# Mutating a nanobody against a Sphingomonas DUF6916 domain-containing protein

Target, the DUF6916 domain-containing protein: MTALCLSDFAAGTIYDVSGGDAAYPLTLHKAQALSDSGREGGSFRLEFLGPGEPVLPQGTYRFTRGGEDGHEIFIVPVAREADNIRYEAVFY

Starting nanobody: QVQLVESGGGLVQPGGRLRLSCAASGFTSSWVVMQWYRQSPGTERELVAAIDLGLDVTDYGDSVKGRFTISRDNAKTTVYLEMNSLKPEDTATYYCSAREGFSRYWGRGTQVTVSS

In silico complex, binder last:
Amino acid sequence: MTALCLSDFAAGTIYDVSGGDAAYPLTLHKAQALSDSGREGGSFRLEFLGPGEPVLPQGTYRFTRGGEDGHEIFIVPVAREADNIRYEAVFY
Amino acid sequence: QVQLVESGGGLVQPGGRLRLSCAASGFTSSWVVMQWYRQSPGTERELVAAIDLGLDVTDYGDSVKGRFTISRDNAKTTVYLEMNSLKPEDTATYYCSAREGFSRYWGRGTQVTVSS
């Protein structure tokens, strides 16, 4: 059993994000270490940017890169920018 | 209606180069992710390259990184795949794909054959 860690993520990665049959594009904008919480795989946060509409509701989505086996990540929309939405995932 | 039309495929020798084009039309959103996929007979479709037209960010499959470059024209209506240092393993049908919101679209594909 291998927990996700910060090194599994690289800024600039373009993901297919799905909660069912449909997919939504999110681009990883920032991956940042956080203070240690004892979590296996370390503590970190991810910021994703996506289209300004529609907004993905908070929830757990499957993140895949080009049809590969993906990761299930809980994200929250945290800001609306002029032409995009910023989402956050926290692993703590 | 979204349309994606690929062109530029062909026969080329190992070590050669080709440039593929995907002409895109019919999008209703300004935020689109364009992708190139490829498929050889008997294999699953494989991501080659992607460009997020909203952010101008590019991403590549591991097998082509450093050899292929995805780009777009200024109007963001045509996406290109520059393929250098081609290998027999690159032989495949290449498909343009687009992601607009929850929708995914595919072109009909263009054949690339790398052979002596």

The site comprised target strands bearing I14, D16, A23, Y24, P25 and T27, together with neighbouring loops that included P54, L56 and R65. Numbering is sequential along each chain, not by an antibody scheme, and residues belong to the nanobody unless assigned to the target. All structures and changes in binding were computed; none was measured. Each mutant was made from, and compared with, the best design so far, called the baseline.

## The CDR2 loop

D52N rendered the nanobody more potent at binding the target, as predicted, and was carried forward. Aspartate had packed against target I14 and hydrogen-bonded to target T27. Asparagine kept only the hydrogen bond, while A50 moved against I14. With no positive partner for the carboxylate, a neutral amide probably made the same bond at a lower cost in shed water.

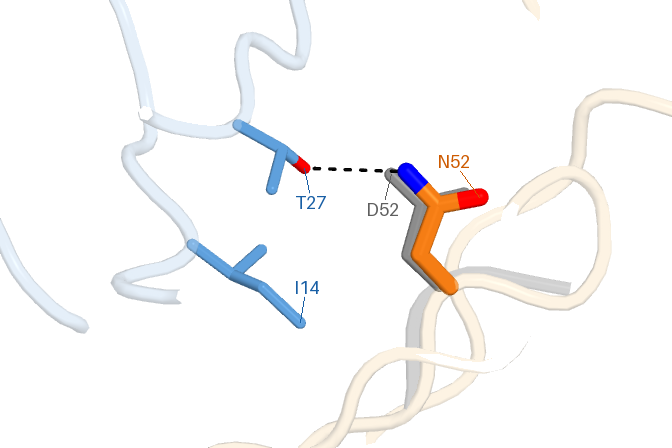
D52N beside target I14 and T27, with the old side chain gray, the new one orange and target residues blue. Dashes in these pictures mark polar contacts in a single prediction; the text counts only contacts that most of the models share.

When D59N was introduced, the predicted complex was far weaker. D59 had packed on target I14, hydrogen-bonded to its backbone and formed a salt bridge with target R65. The mutant could not be placed reliably on the target, so losing that bridge in this background was only a possible cause.

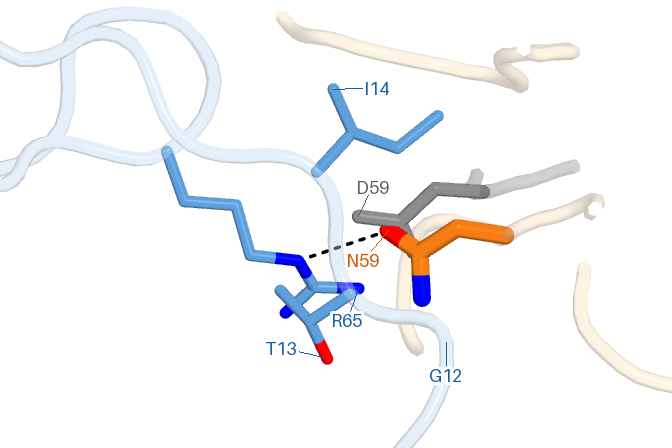
D59N with target G12, T13, I14 and R65.

N52F was evaluated next and gave a far looser predicted binder than the baseline. The ring lay against target L26, T27, G50 and P51 but could not hydrogen-bond to T27, and W31 lost its hold on target P25, L49 and G50. The added bulk apparently cost a polar anchor and disturbed CDR1.

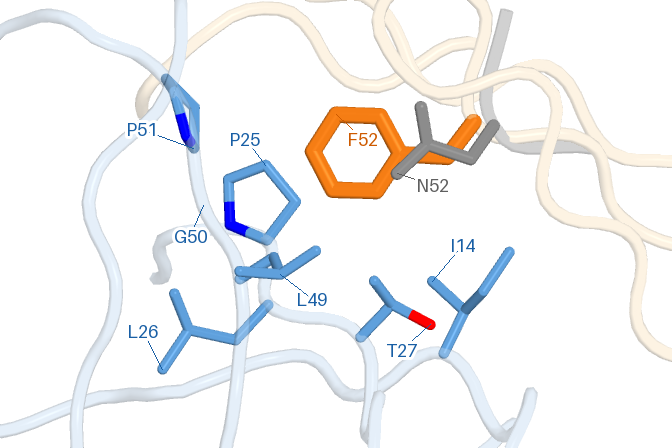
N52F with target L26, T27, G50 and P51.

## Position 102 and the other loops

Where A50V and D59S in CDR2 were combined with F102E in CDR3, predicted affinity fell sharply. A50 and D59 had both touched target I14, and F102 had rested on target A22, Y24 and P54. A carboxylate would seem ill-suited to that largely nonpolar patch, but no dependable pose emerged and the three effects could not be separated.

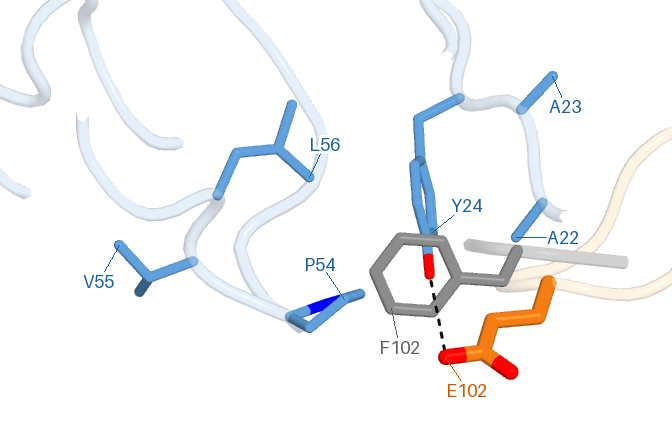
F102E with target A22, Y24 and P54.

N52Q, F102L and R104M together left the nanobody far less potent in the prediction, with its position on the target uncertain. They lengthened the amide that bonded to target T27, removed the ring beside target Y24 and took away the charge with which CDR3 residue R104 paired with target D16. Any of these could have contributed.

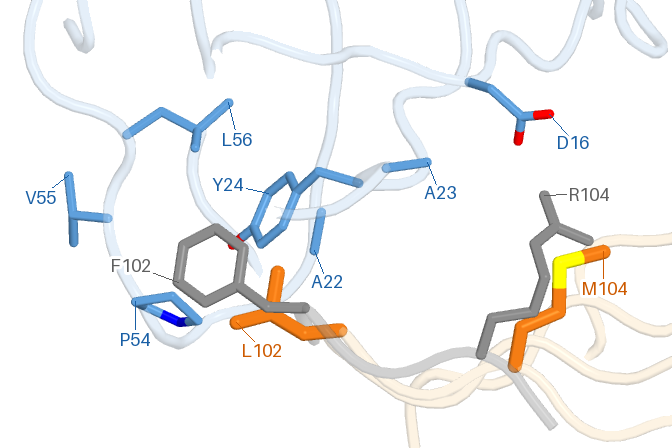
F102L and R104M with target D16, A22, Y24 and P54.

When S30T and W31F in CDR1 were introduced with G54D in CDR2, the modelled complex was much weaker. S30 and G54 had made no lasting contacts; T30 now hydrogen-bonded to target D83, but D54 brought a negative charge close to that same aspartate. F31 retained tryptophan's packing on target L49, G50 and P51, exchanging target P25 for N84. Repulsion was a plausible cause, though not an isolated one.

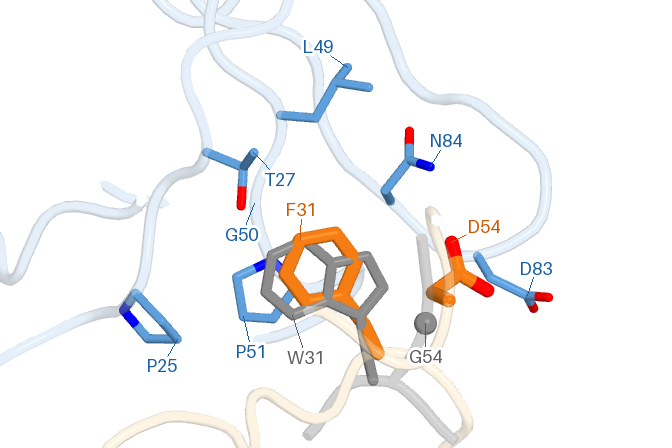
W31F and G54D with target L49, G50, P51, D83 and N84.

F102Q, evaluated alone, produced a much looser predicted binder. Glutamine still touched target A22 and Y24 and added a hydrogen bond to Y24, but it no longer reached target P54. The new bond seemingly could not replace a broad hydrophobic face.

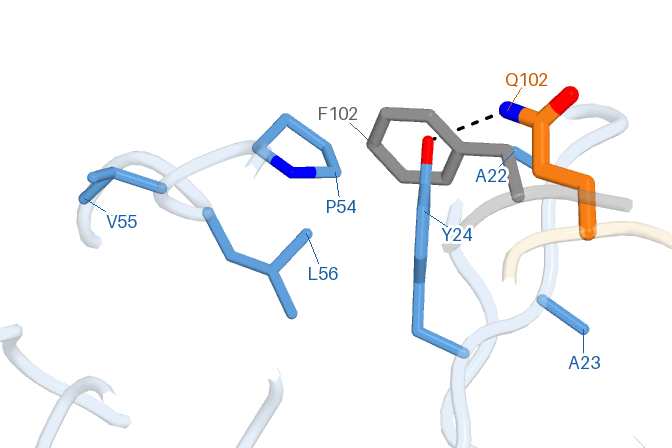
F102Q with target A22, Y24 and P54.

## Positions 99 and 31

Where R99K was made in CDR3, predicted affinity slipped. Lysine preserved the salt bridge to target D16 and the packing on target P25, but lost arginine's packing on target A23 and its hydrogen bond to that residue's backbone. Charge alone therefore seemed insufficient; the flat guanidinium group had also covered the strand.

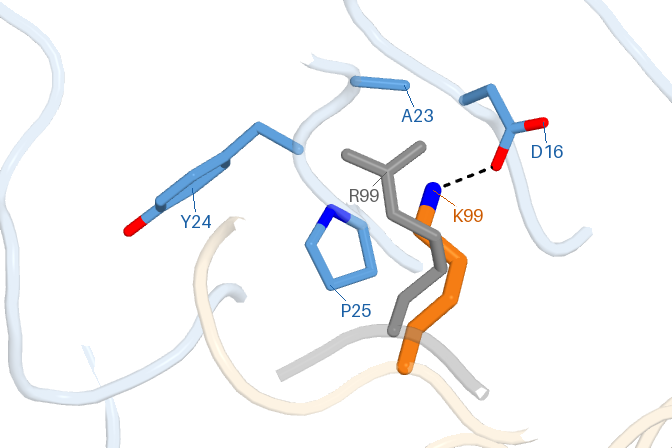
R99K with target D16, A23 and P25.

W31L rendered the nanobody far less potent by prediction, and no reliable binding geometry was found. Tryptophan had spanned target P25, L49, G50 and P51, a surface that the smaller leucine presumably could not cover in this baseline.

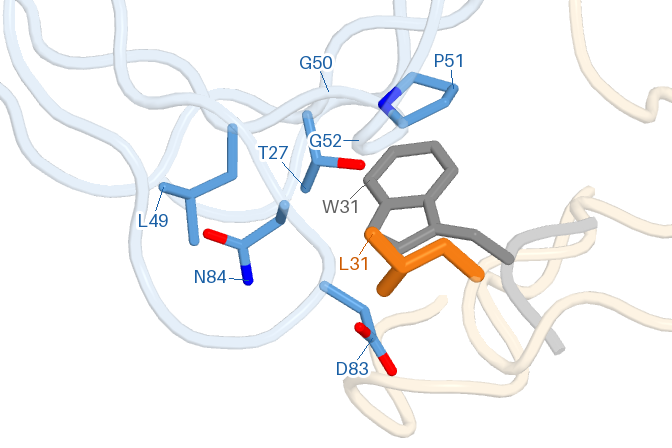
W31L with target L49, G50 and P51.

When G54I, D59N and R99Y were introduced together, the predicted complex was tighter, and all three entered the baseline. Y99 replaced the salt bridge to target D16 with a hydrogen bond and packed along target A23, Y24 and P25. N59 gave up the bridge to target R65 but bonded to the backbone of both G12 and I14 on the target, packing on T13 and I14. I54, like the glycine before it, made no persistent contact.

Elsewhere, F102 extended onto target V55 and L56 and formed a backbone-to-backbone hydrogen bond with target A23, while W31 lost target P25. No single mutation could be credited, but D59N, so damaging alone, was evidently accommodated in this company.

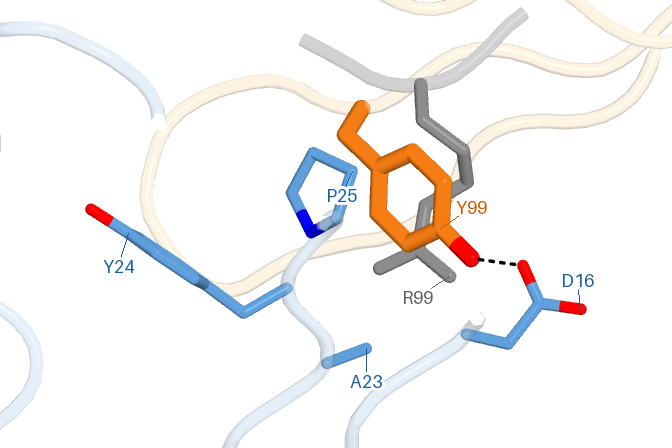
R99Y with target D16, A23, Y24 and P25.

W31L was then evaluated on the new baseline, yielding a tighter predicted binder, and was retained. By now W31 had no stable contact with the target, and L31 made none either. This suggested why the tryptophan had become dispensable, although the contacts did not explain the gain: A50 left target I14, and nanobody K65 approached the like-charged target R65.

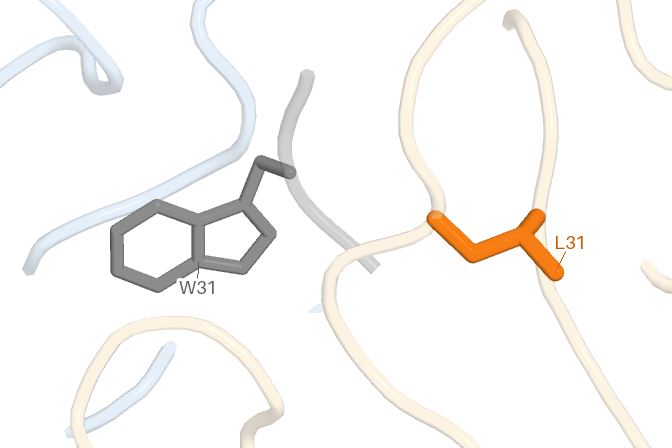
W31L, with the old nanobody laid onto the new pose and no target residue near enough to be drawn.

## Side chains of CDR2 and CDR3

Where N52L was made, predicted affinity dropped steeply and the model settled on no clear pose. Leucine is close to asparagine in size but cannot hydrogen-bond to target T27. Taken with N52F, this suggested that the bond mattered, beyond any question of bulk.

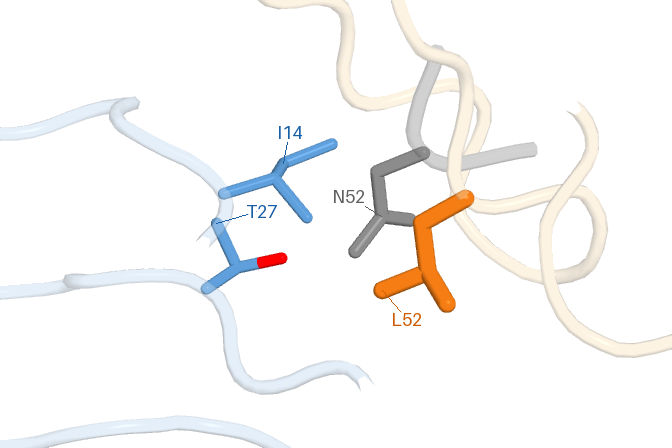
N52L with target I14 and T27.

Y99M was predicted to render the nanobody much less potent. Methionine still packed on target A23, Y24 and P25 but offered no hydrogen bond to target D16, and F102 lost target V55. Lysine had kept D16 while losing A23, so the position appeared to need both a polar tip and coverage of the strand.

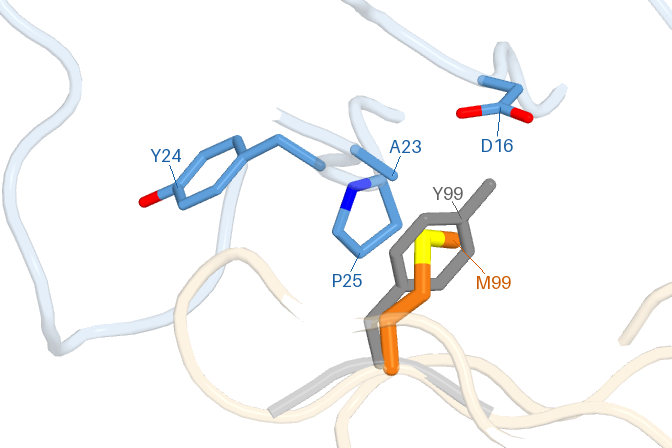
Y99M with target D16, A23, Y24 and P25.

When V57L in CDR2 was introduced with Y99L and F102N, the computed complex was far weaker and its arrangement unresolved. V57 had packed on target G12, Y99 had bonded to target D16, and F102 had covered target A22, Y24 and P54 through P57. Losing both rings was a likely burden, though each mutation's share remained unknown.

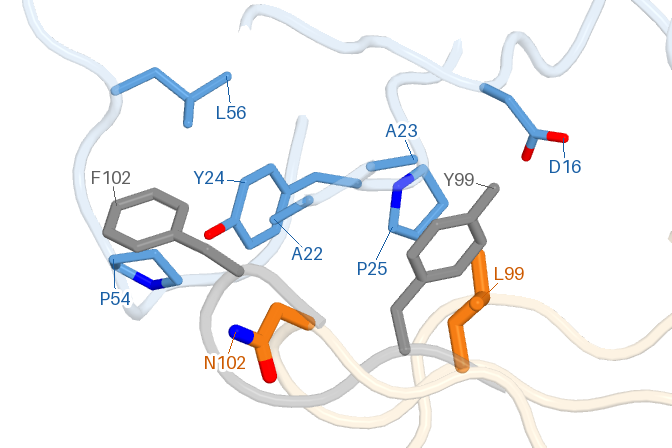
Y99L and F102N with target D16, A22, Y24, P25, P54 and L56.

R104Y, evaluated singly, gave a far looser predicted binder with no trustworthy placement. It removed the remaining salt bridge to target D16. With position 99 now neutral, that aspartate may have depended on R104 to balance its charge.

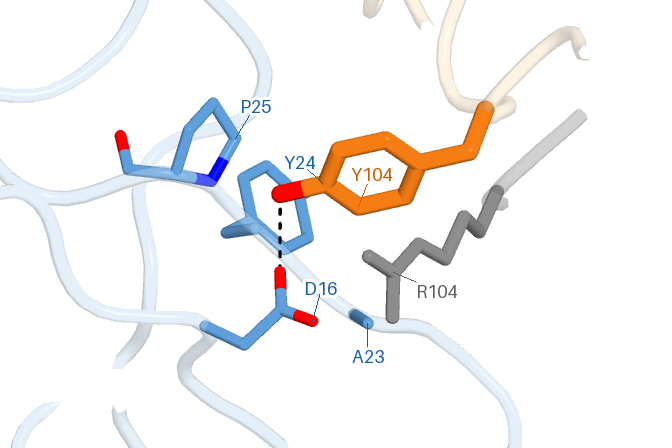
R104Y with target D16, A23, Y24 and P25.

Where L55F was made in CDR2, predicted affinity was roughly preserved, and the baseline kept its leucine. L55 had packed on target T27 and L49, whereas phenylalanine touched only L49. Either hydrophobic side chain seemed adequate there.

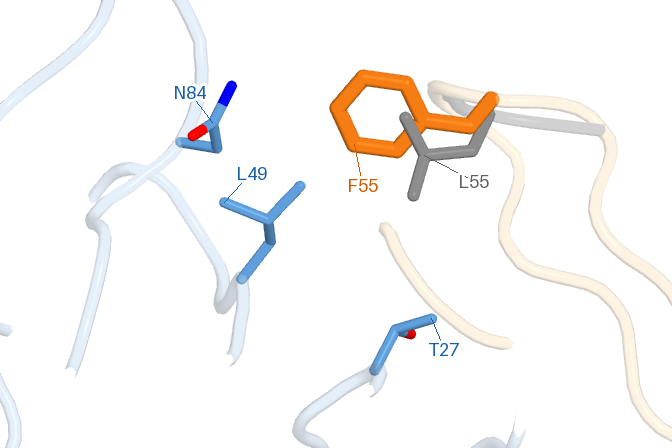
L55F with target T27 and L49.

## The whole interface

The best design carried W31L, D52N, G54I, D59N and R99Y. It was predicted to bind far better than the starting nanobody, through a confidently modelled interface.

Final nanobody: QVQLVESGGGLVQPGGRLRLSCAASGFTSSLVVMQWYRQSPGTERELVAAINLILDVTNYGDSVKGRFTISRDNAKTTVYLEMNSLKPEDTATYYCSAYEGFSRYWGRGTQVTVSS

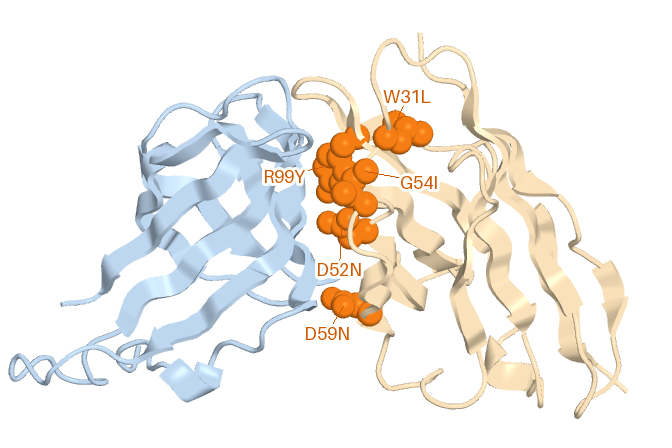
The final complex, with the target pale blue, the nanobody pale orange and side chains that differ from the start as orange spheres.

The predictions favored an interface carried by CDR3 and CDR2. Position 102 called for a broad hydrophobic side chain, here phenylalanine, over target A22, Y24 and P54 through P57. Position 99 did best with a flat, polar-tipped residue that covered target A23 and P25 while bonding to target D16. That aspartate also took hydrogen bonds from Q35 and Y37 and a salt bridge from R104, which was best left as arginine.

In CDR2, the predictions favored a small neutral hydrogen-bonding residue at 52 for target T27, and accepted leucine or phenylalanine at 55 against target L49. Asparagine at 59 engaged the backbone of target G12 and I14, but was favored only alongside I54 and Y99. Likewise, leucine at 31 was preferred only once tryptophan had left the target surface.

The models argued against hydrophobic residues at 52, a polar replacement for F102, and lysine or methionine at 99. Less certainly, they also discouraged a negative charge at 54, near target D83.